# Editing a minibinder against ribosomal protein uS8c

The target is eukaryotic small ribosomal subunit protein uS8c.

Target sequence: MVVAFRNMRVEDSTKMVRVSVLNDALKSMYNAEKRGKRQVKIRPSSKVIIKFLLVMQKHGYIGEFEYVDDHRAGKIVVELNGRLNKCGVISPRFDVGVKDIEPWTARLLPSRQFGYIVLTTSAGIMDHEEARRKNVGGKVLGFFY

Starting binder sequence: DLEEEYSKLMNELIRLIEEAQDEYEDGGEFDEELERELNELDEKYQRRLRELRNSGDKKEYLRAFREYIEEMKEIMEKFKEKKKKKKQ

Modelled complex:
Amino acid sequence: MVVAFRNMRVEDSTKMVRVSVLNDALKSMYNAEKRGKRQVKIRPSSKVIIKFLLVMQKHGYIGEFEYVDDHRAGKIVVELNGRLNKCGVISPRFDVGVKDIEPWTARLLPSRQFGYIVLTTSAGIMDHEEARRKNVGGKVLGFFY
Amino acid sequence: DLEEEYSKLMNELIRLIEEAQDEYEDGGEFDEELERELNELDEKYQRRLRELRNSGDKKEYLRAFREYIEEMKEIMEKFKEKKKKKKQ
Repeated sequence: MVVAFRNMRVEDSTKMVRVSVLNDALKSMYNAEKRGKRQVKIRPSSKVIIKFLLVMQKHGYIGEFEYVDDHRAGKIVVELNGRLNKCGVISPRFDVGVKDIEPWTARLLPSRQFGYIVLTTSAGIMDHEEARRKNVGGKVLGFFY
Repeated sequence: DLEEEYSKLMNELIRLIEEAQDEYEDGGEFDEELERELNELDEKYQRRLRELRNSGDKKEYLRAFREYIEEMKEIMEKFKEKKKKKKQ
């Protein structure tokens, strides 16, 4: 057993993907959408990335996506539908209370009608509207609009 | 007032976040070190900020938030200096 188990990243959250990995995924999607691509391949797969994509899909910003087992860290193939204007990560993953969500949306999103902030909360990964409904705060992961 | 200061600190955090993201995207070499230092910063303040947020003590929250922002600035400046020296 090696130094990696002493890693603060492991202690902070074994479920959390590195910011760089999520950033690469979201940047690939943004760039592909901007170039008019209908599909983008995301590597590697992770639970955090999949859950982020589920939030985006729920709101209609991307189409279907499929996990592809490549006997390594996996791939995700995402269908793009032209509705994604921008997405990105937020780092560090600042802890925001439910009462403070609105100022964050006002600063990060173009309007309340456009876009979502994605948070990781004790109740899971969700958009800011769901977090408000469930009355939970959490760490900000990223945004899309 | 407190609302104005919160807004200013929030804007500064967003700016620093965007700056960190840009540096990471351009130079993958620094991502692990920057990520580690930002993680350590977050861990240092996470409990205090959460407790102050939950208590509703806005003055102390803003004081802690300002400290967090200043330390994040220090980390970002350290990262920039390292990158500048590599290019020279």

Every structure and binding outcome here is a prediction from modeled complexes, not a measurement.

1. Is the binder with Y6I, N11E, Y61I and Y68L predicted to improve on the reference, the best design so far? No, it is a large step backward. Y68, on the binder's helix 3, rests against target F94, while Y6, N11 and Y61 only graze target D100, R107 and F94, respectively. The variant has no reliable placement. Removing three aromatic rings may weaken both the interface and the binder's core.

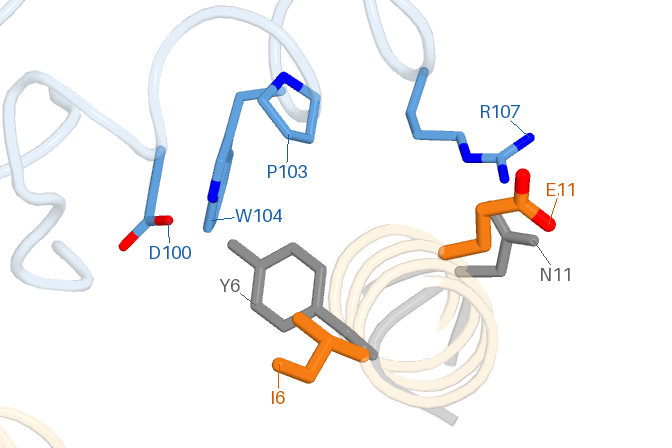
N11E and Y6I near target D100, P103, W104 and R107, with old side chains gray, new ones orange and target residues blue. Dashes in these pictures mark polar contacts in a single prediction; a bond that most other predictions lack is treated as absent in the text.

2. What happens to binding with S7R and L38P? It is predicted to weaken. The binder's S7 has no lasting contact, but L38 lies against target P92. Proline may disrupt helix 2 there, although the variant's position is too uncertain to confirm this.

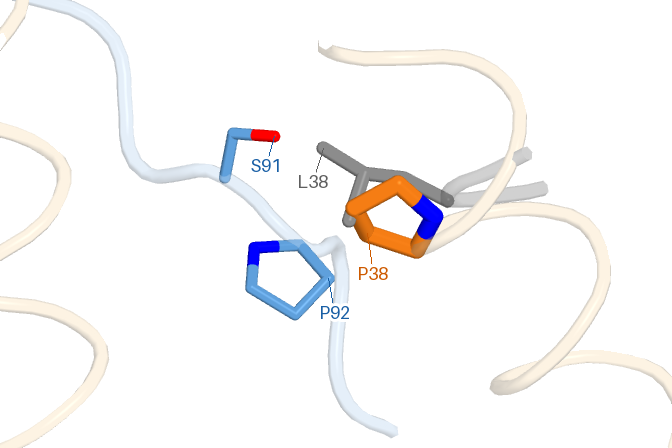
L38P beside target S91 and P92.

3. Is there a binding penalty from I17W, Q21S and Y24M? Yes, the model predicts one. On helix 1, I17 fits against target I90 and P92, Q21 brushes target V89, and Y24 has no regular partner. No convincing complex emerges, perhaps because tryptophan is too bulky for position 17.

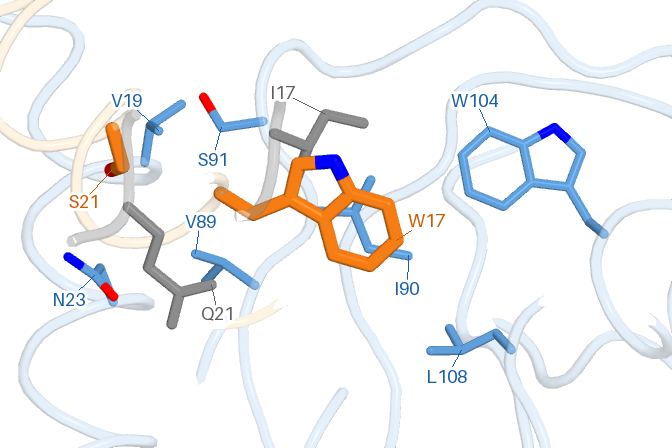
I17W and Q21S near target V89, I90, W104 and L108.

4. Could M10W, E25N and Q46L boost affinity? No, predicted binding falls sharply. The binder's M10 nestles against target P103 and W104, whereas E25 and Q46 make little or no contact. The variant cannot be placed with confidence. A rigid indole may not fit where flexible methionine does.

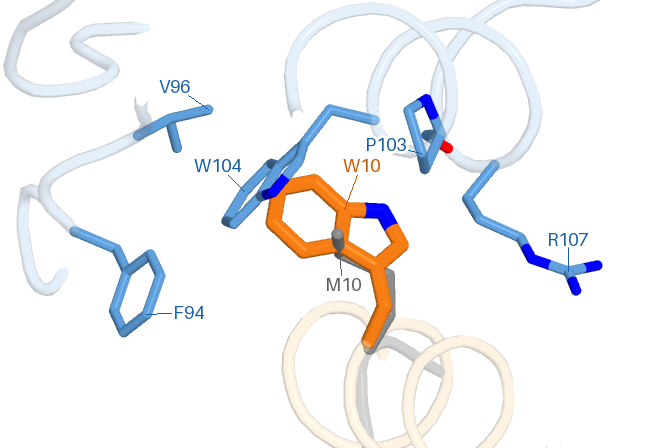
M10W near target F94, P103 and W104.

5. What is the likely effect of L13Y, L38E and L49I? A large predicted loss. The binder's L13 meets target F94 and W104, L38 meets target P92, and L49 skims target F94. The new arrangement is unresolved, but burying a hydroxyl or a charge against these nonpolar residues could be costly.

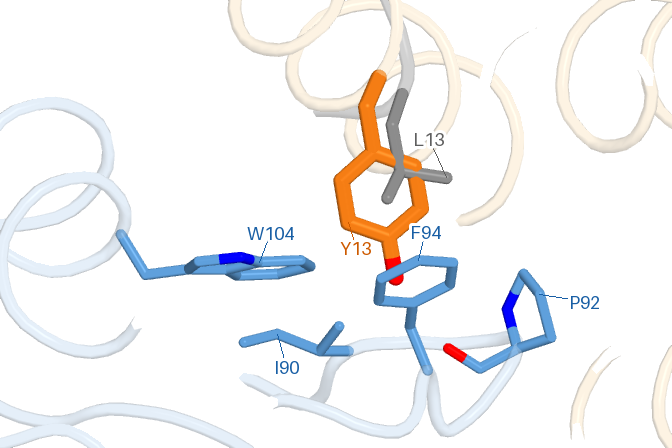
L13Y near target P92, F94 and W104.

6. Gain, loss or no change from E35L and R53K? A heavy loss is predicted. On helix 2, E35 hydrogen-bonds to the backbone of target V19, and R53 holds target D95 by a salt bridge and a backbone hydrogen bond. The variant finds no dependable fit. Leucine's side chain cannot hydrogen-bond, and lysine may not reproduce arginine's double grip.

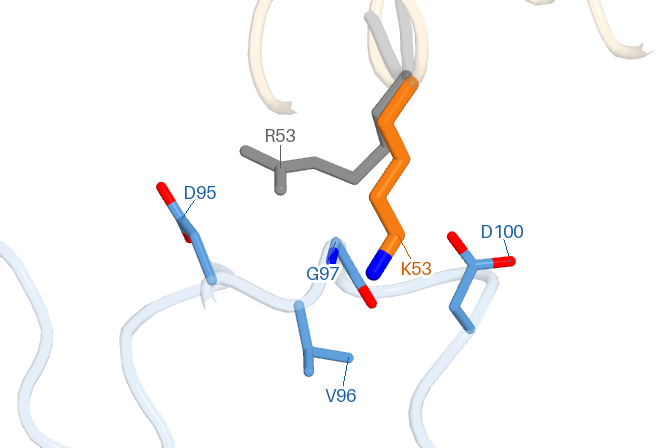
R53K near target D95, G97 and D100.

7. Is E25I predicted to improve on the reference? Yes, and the variant becomes the new reference. At the end of helix 1, E25 has no consistent partner, whereas I25 settles against target V89. The neighboring binder residue D26 also gains a salt bridge to target K86. This lone edit earns the credit, probably by giving an exposed valine a nonpolar partner.

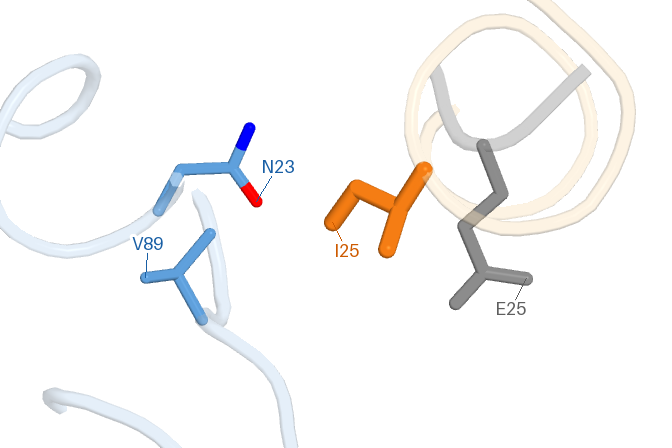
E25I near target N23 and V89.

8. What happens to binding with Y6F, R15K, L38F and R53E? The prediction is much weaker binding. In the reference, Y6 hydrogen-bonds to target D100, L38 contacts target P92, R15 grazes target R107, and R53 grazes target D95 and G97. No trustworthy complex results. Losing the hydroxyl and placing glutamate near an aspartate are both plausible causes.

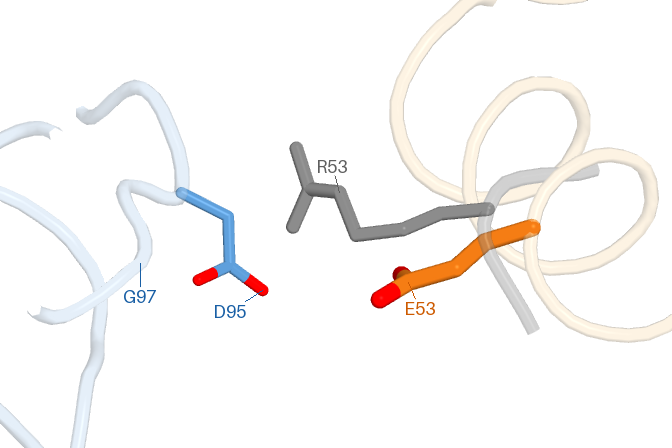
R53E near target D95 and G97.

9. Any binding penalty from E3A? Yes, a large predicted one. E3, near the binder's N-terminus, only brushes target K99, yet the alanine variant has no reliable placement. Charge attraction may matter, but so light a contact does not explain the size of the loss.

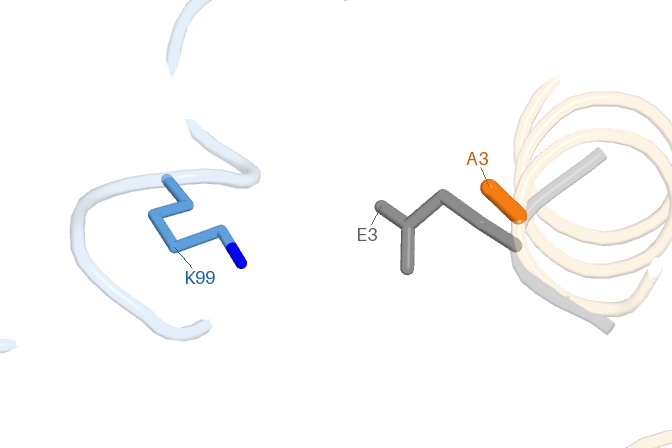
E3A near target K99.

10. Could I14L, D26G and E35V strengthen binding? No, it is expected to drop steeply. The binder's I14 sits among target P103, W104, R107 and L108, D26 pairs with target K86, and E35 leans on target V19. The variant's position is uncertain. Glycine cannot keep the salt bridge, and leucine's different branching may fit poorly at 14.

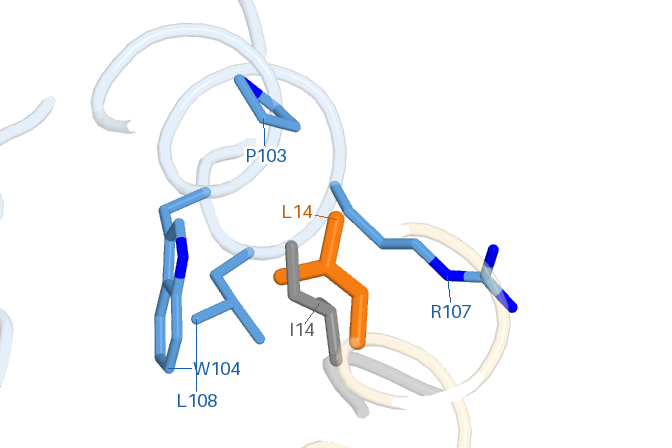
I14L among target P103, W104, R107 and L108.

11. What is the likely effect of L13F, Y24L and L38N? A predicted gain, so all three are kept. The binder's L13 touches only target F94, but F13 reaches target W104 too, plausibly suiting this aromatic pair. Previously unengaged, position 24 makes a backbone hydrogen bond to target K27, while N38 gives up leucine's contact with target P92. The binder's Q46 also bonds to the backbone of target D95. No single edit can be credited.

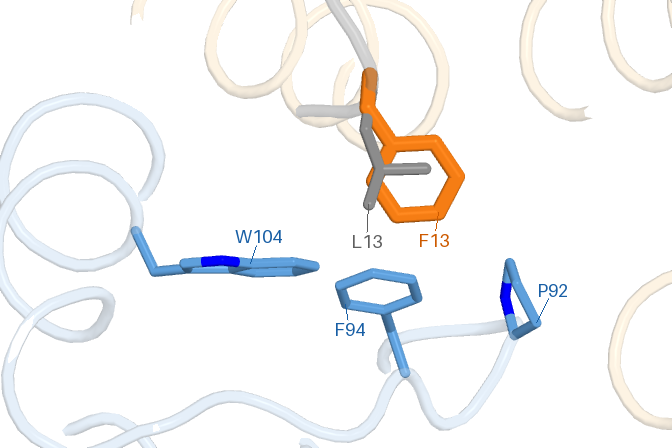
L13F near target P92, F94 and W104.

12. Gain, loss or no change from L24K and I25K? A large predicted loss. In the reference, L24's backbone bonds to target K27 and I25 lies against target Y30. The variant yields no convincing complex, possibly because its two lysines are repelled by target K27 and K86.

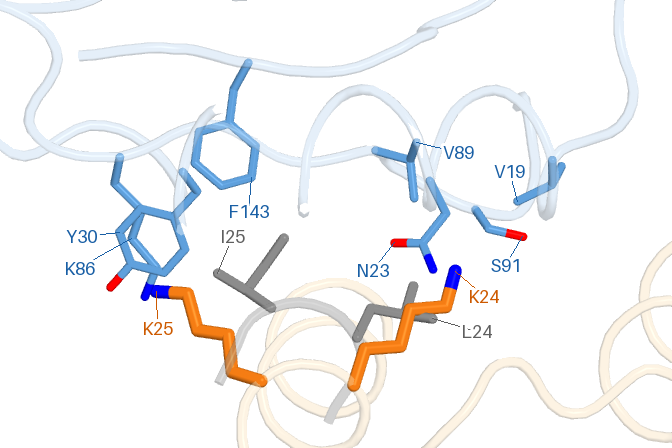
I25K and L24K near target Y30, K86 and V89.

13. Are Y6K and E32T predicted to beat the reference? Yes, and both carry forward. K6 replaces tyrosine's hydrogen bond and packing at target D100 with a salt bridge, which may outweigh T32's loss of the bridge to target R18. Elsewhere on the binder, M10 reaches target F94, Q46 switches to target K139, and R53 bonds to the backbone of target D95.

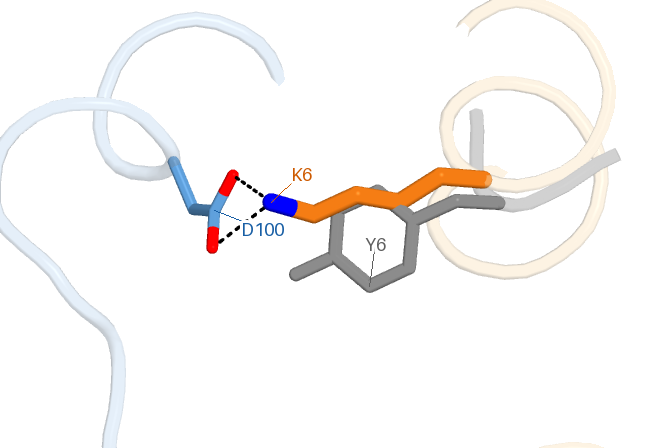
Y6K beside target D100.

14. What happens to binding with R15I, R53E and Y68E? It becomes far weaker in the prediction. I15 still contacts target R107, as arginine did. E53, however, loses the hold on target D95 and G97 and brings negative charge close to target D100. E68 scarcely reaches target F94, which tyrosine covered. Repulsion and lost packing probably both contribute.

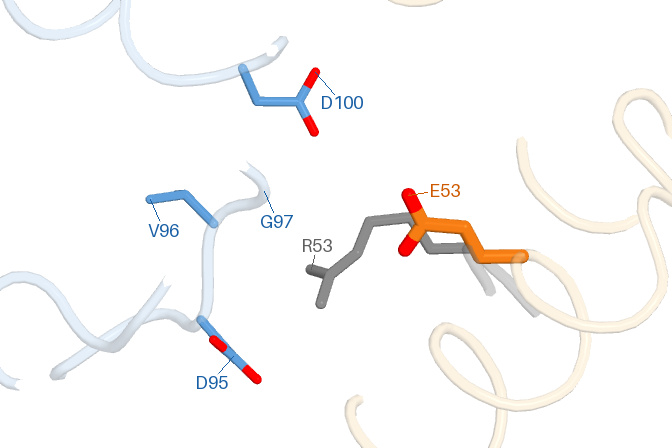
R53E near target D95, G97 and D100.

15. Any binding penalty from I25E and F65M? Yes, a penalty is predicted. I25 now only skims target K27 and V89, while E25 forms a salt bridge with target K86. M65 contacts target F94, as phenylalanine did. These contacts do not explain the loss, though its direction agrees with round 7's preference for isoleucine.

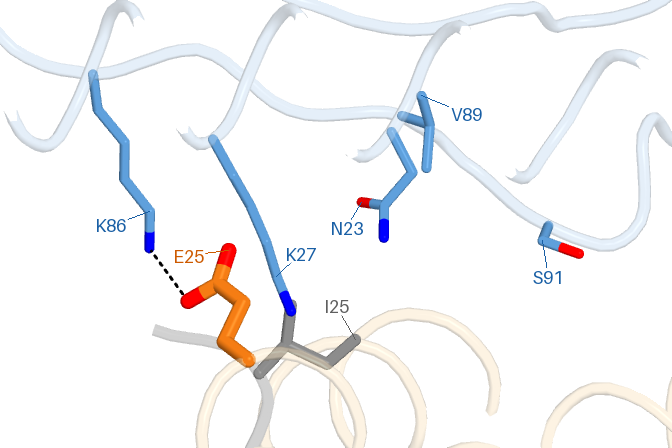
I25E near target K27, K86 and V89.

16. Could E18S and Q46F boost affinity? No, modeled binding is much poorer. The binder's E18 lies along target R107 and L108, forming a salt bridge with the arginine, and Q46 hydrogen-bonds to target K139. The variant cannot be placed reliably, perhaps because both polar links are removed.

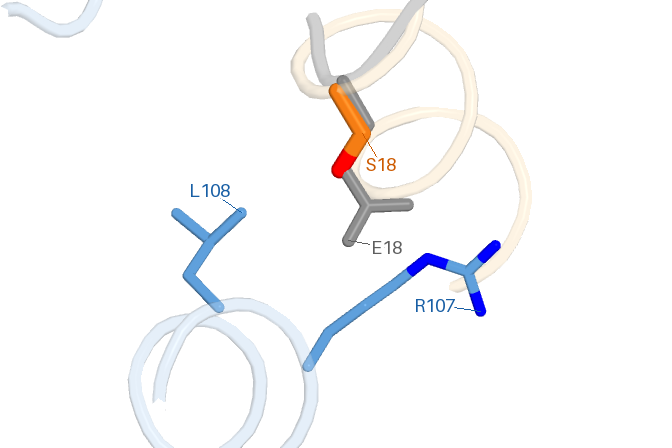
E18S near target R107 and L108.

17. What is the likely effect of I14K and E35Q? A steep predicted loss. The binder's I14 fills the patch around target W104, and E35 meets target V19 and S20, bonding to the serine's backbone. The new complex is unresolved, but lysine would put positive charge in a largely nonpolar site beside target R107.

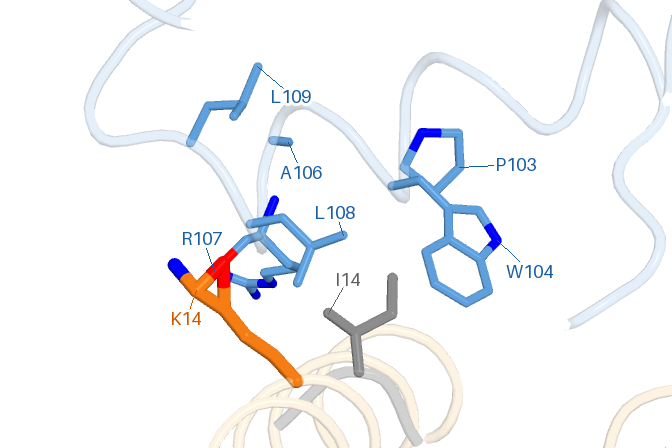
I14K among target P103, W104, R107 and L108.

18. Gain, loss or no change from E35I, N39E, D42S and M72F? A predicted gain, and all four enter the reference. I35 trades a hydrogen bond for packing across target V19, S20 and N23. E39, replacing a marginal contact, forms a salt bridge and a backbone hydrogen bond with target R93. S42 bonds to that backbone too, leaving target P92, which F72 covers better than methionine did. The benefit may be shared among these edits.

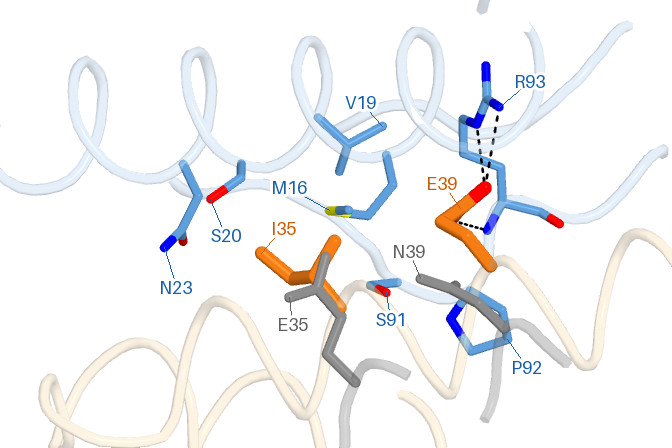
E35I and N39E near target V19, S20, N23 and R93.

19. Are I17V, Q21R and F65L predicted to improve on the reference? Yes, and they are kept. The smaller V17 retains target I90 and W104 but lets go of target P92 and L108. R21 keeps glutamine's contact with target F143 and adds a hydrogen bond to the backbone of target L108. L65 still meets target F94, while L24 loses its bond to target K27. Arginine's reach may explain the gain, but it is not tested alone.

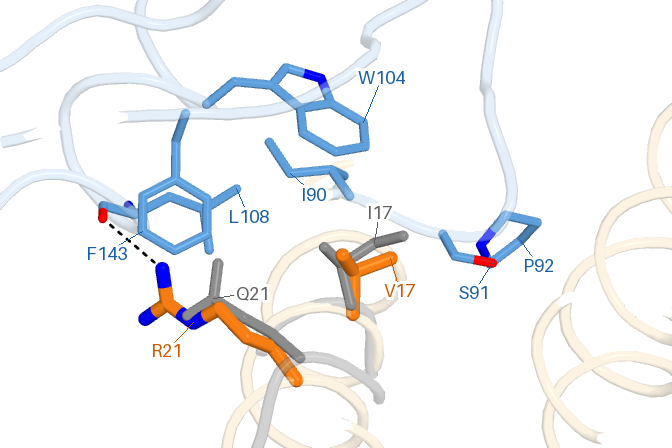
I17V and Q21R near target I90, W104, L108 and F143.

Round 19 gives the best design overall, with a confidently modeled interface and far better predicted binding than the start.

Final binder sequence: DLEEEKSKLMNEFIRLVEEARDELIDGGEFDTELIRENEELSEKYQRRLRELRNSGDKKEYLRALREYIEEFKEIMEKFKEKKKKKKQ

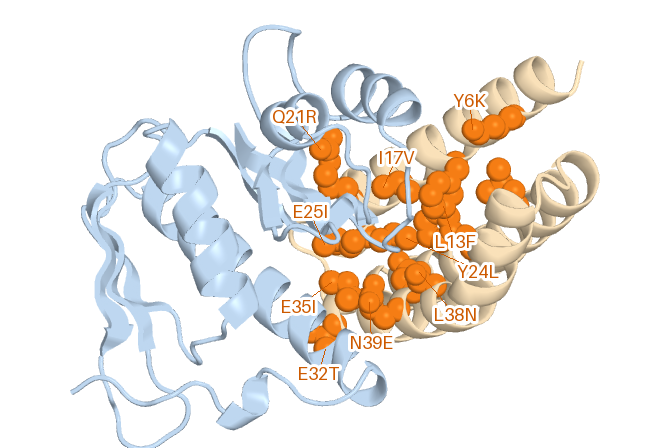
The final complex, with the target pale blue, the binder pale orange and side chains changed from the start as orange spheres.

The predictions favor a nonpolar center covering target I90, P92, F94 and W104, supplied by binder M10, F13, I14, V17, L65, Y68 and F72. Isoleucine suits binder position 35, against target V19, and position 25, although its contact there fades in later models.

Around this center they favor complementary charges: binder K6 and R53 facing target D100 and D95, and binder E18 and E39 facing target R107 and R93. Binder R21, S42 and Q46 add hydrogen bonds to target L108, R93 and K139, respectively.

They disfavor tryptophan at binder positions 10 and 17, charge at 14 and 68, proline at 38, and replacing R53 or E3. Only E25I and E3A are tested alone, so the other preferences are inferences from combined edits.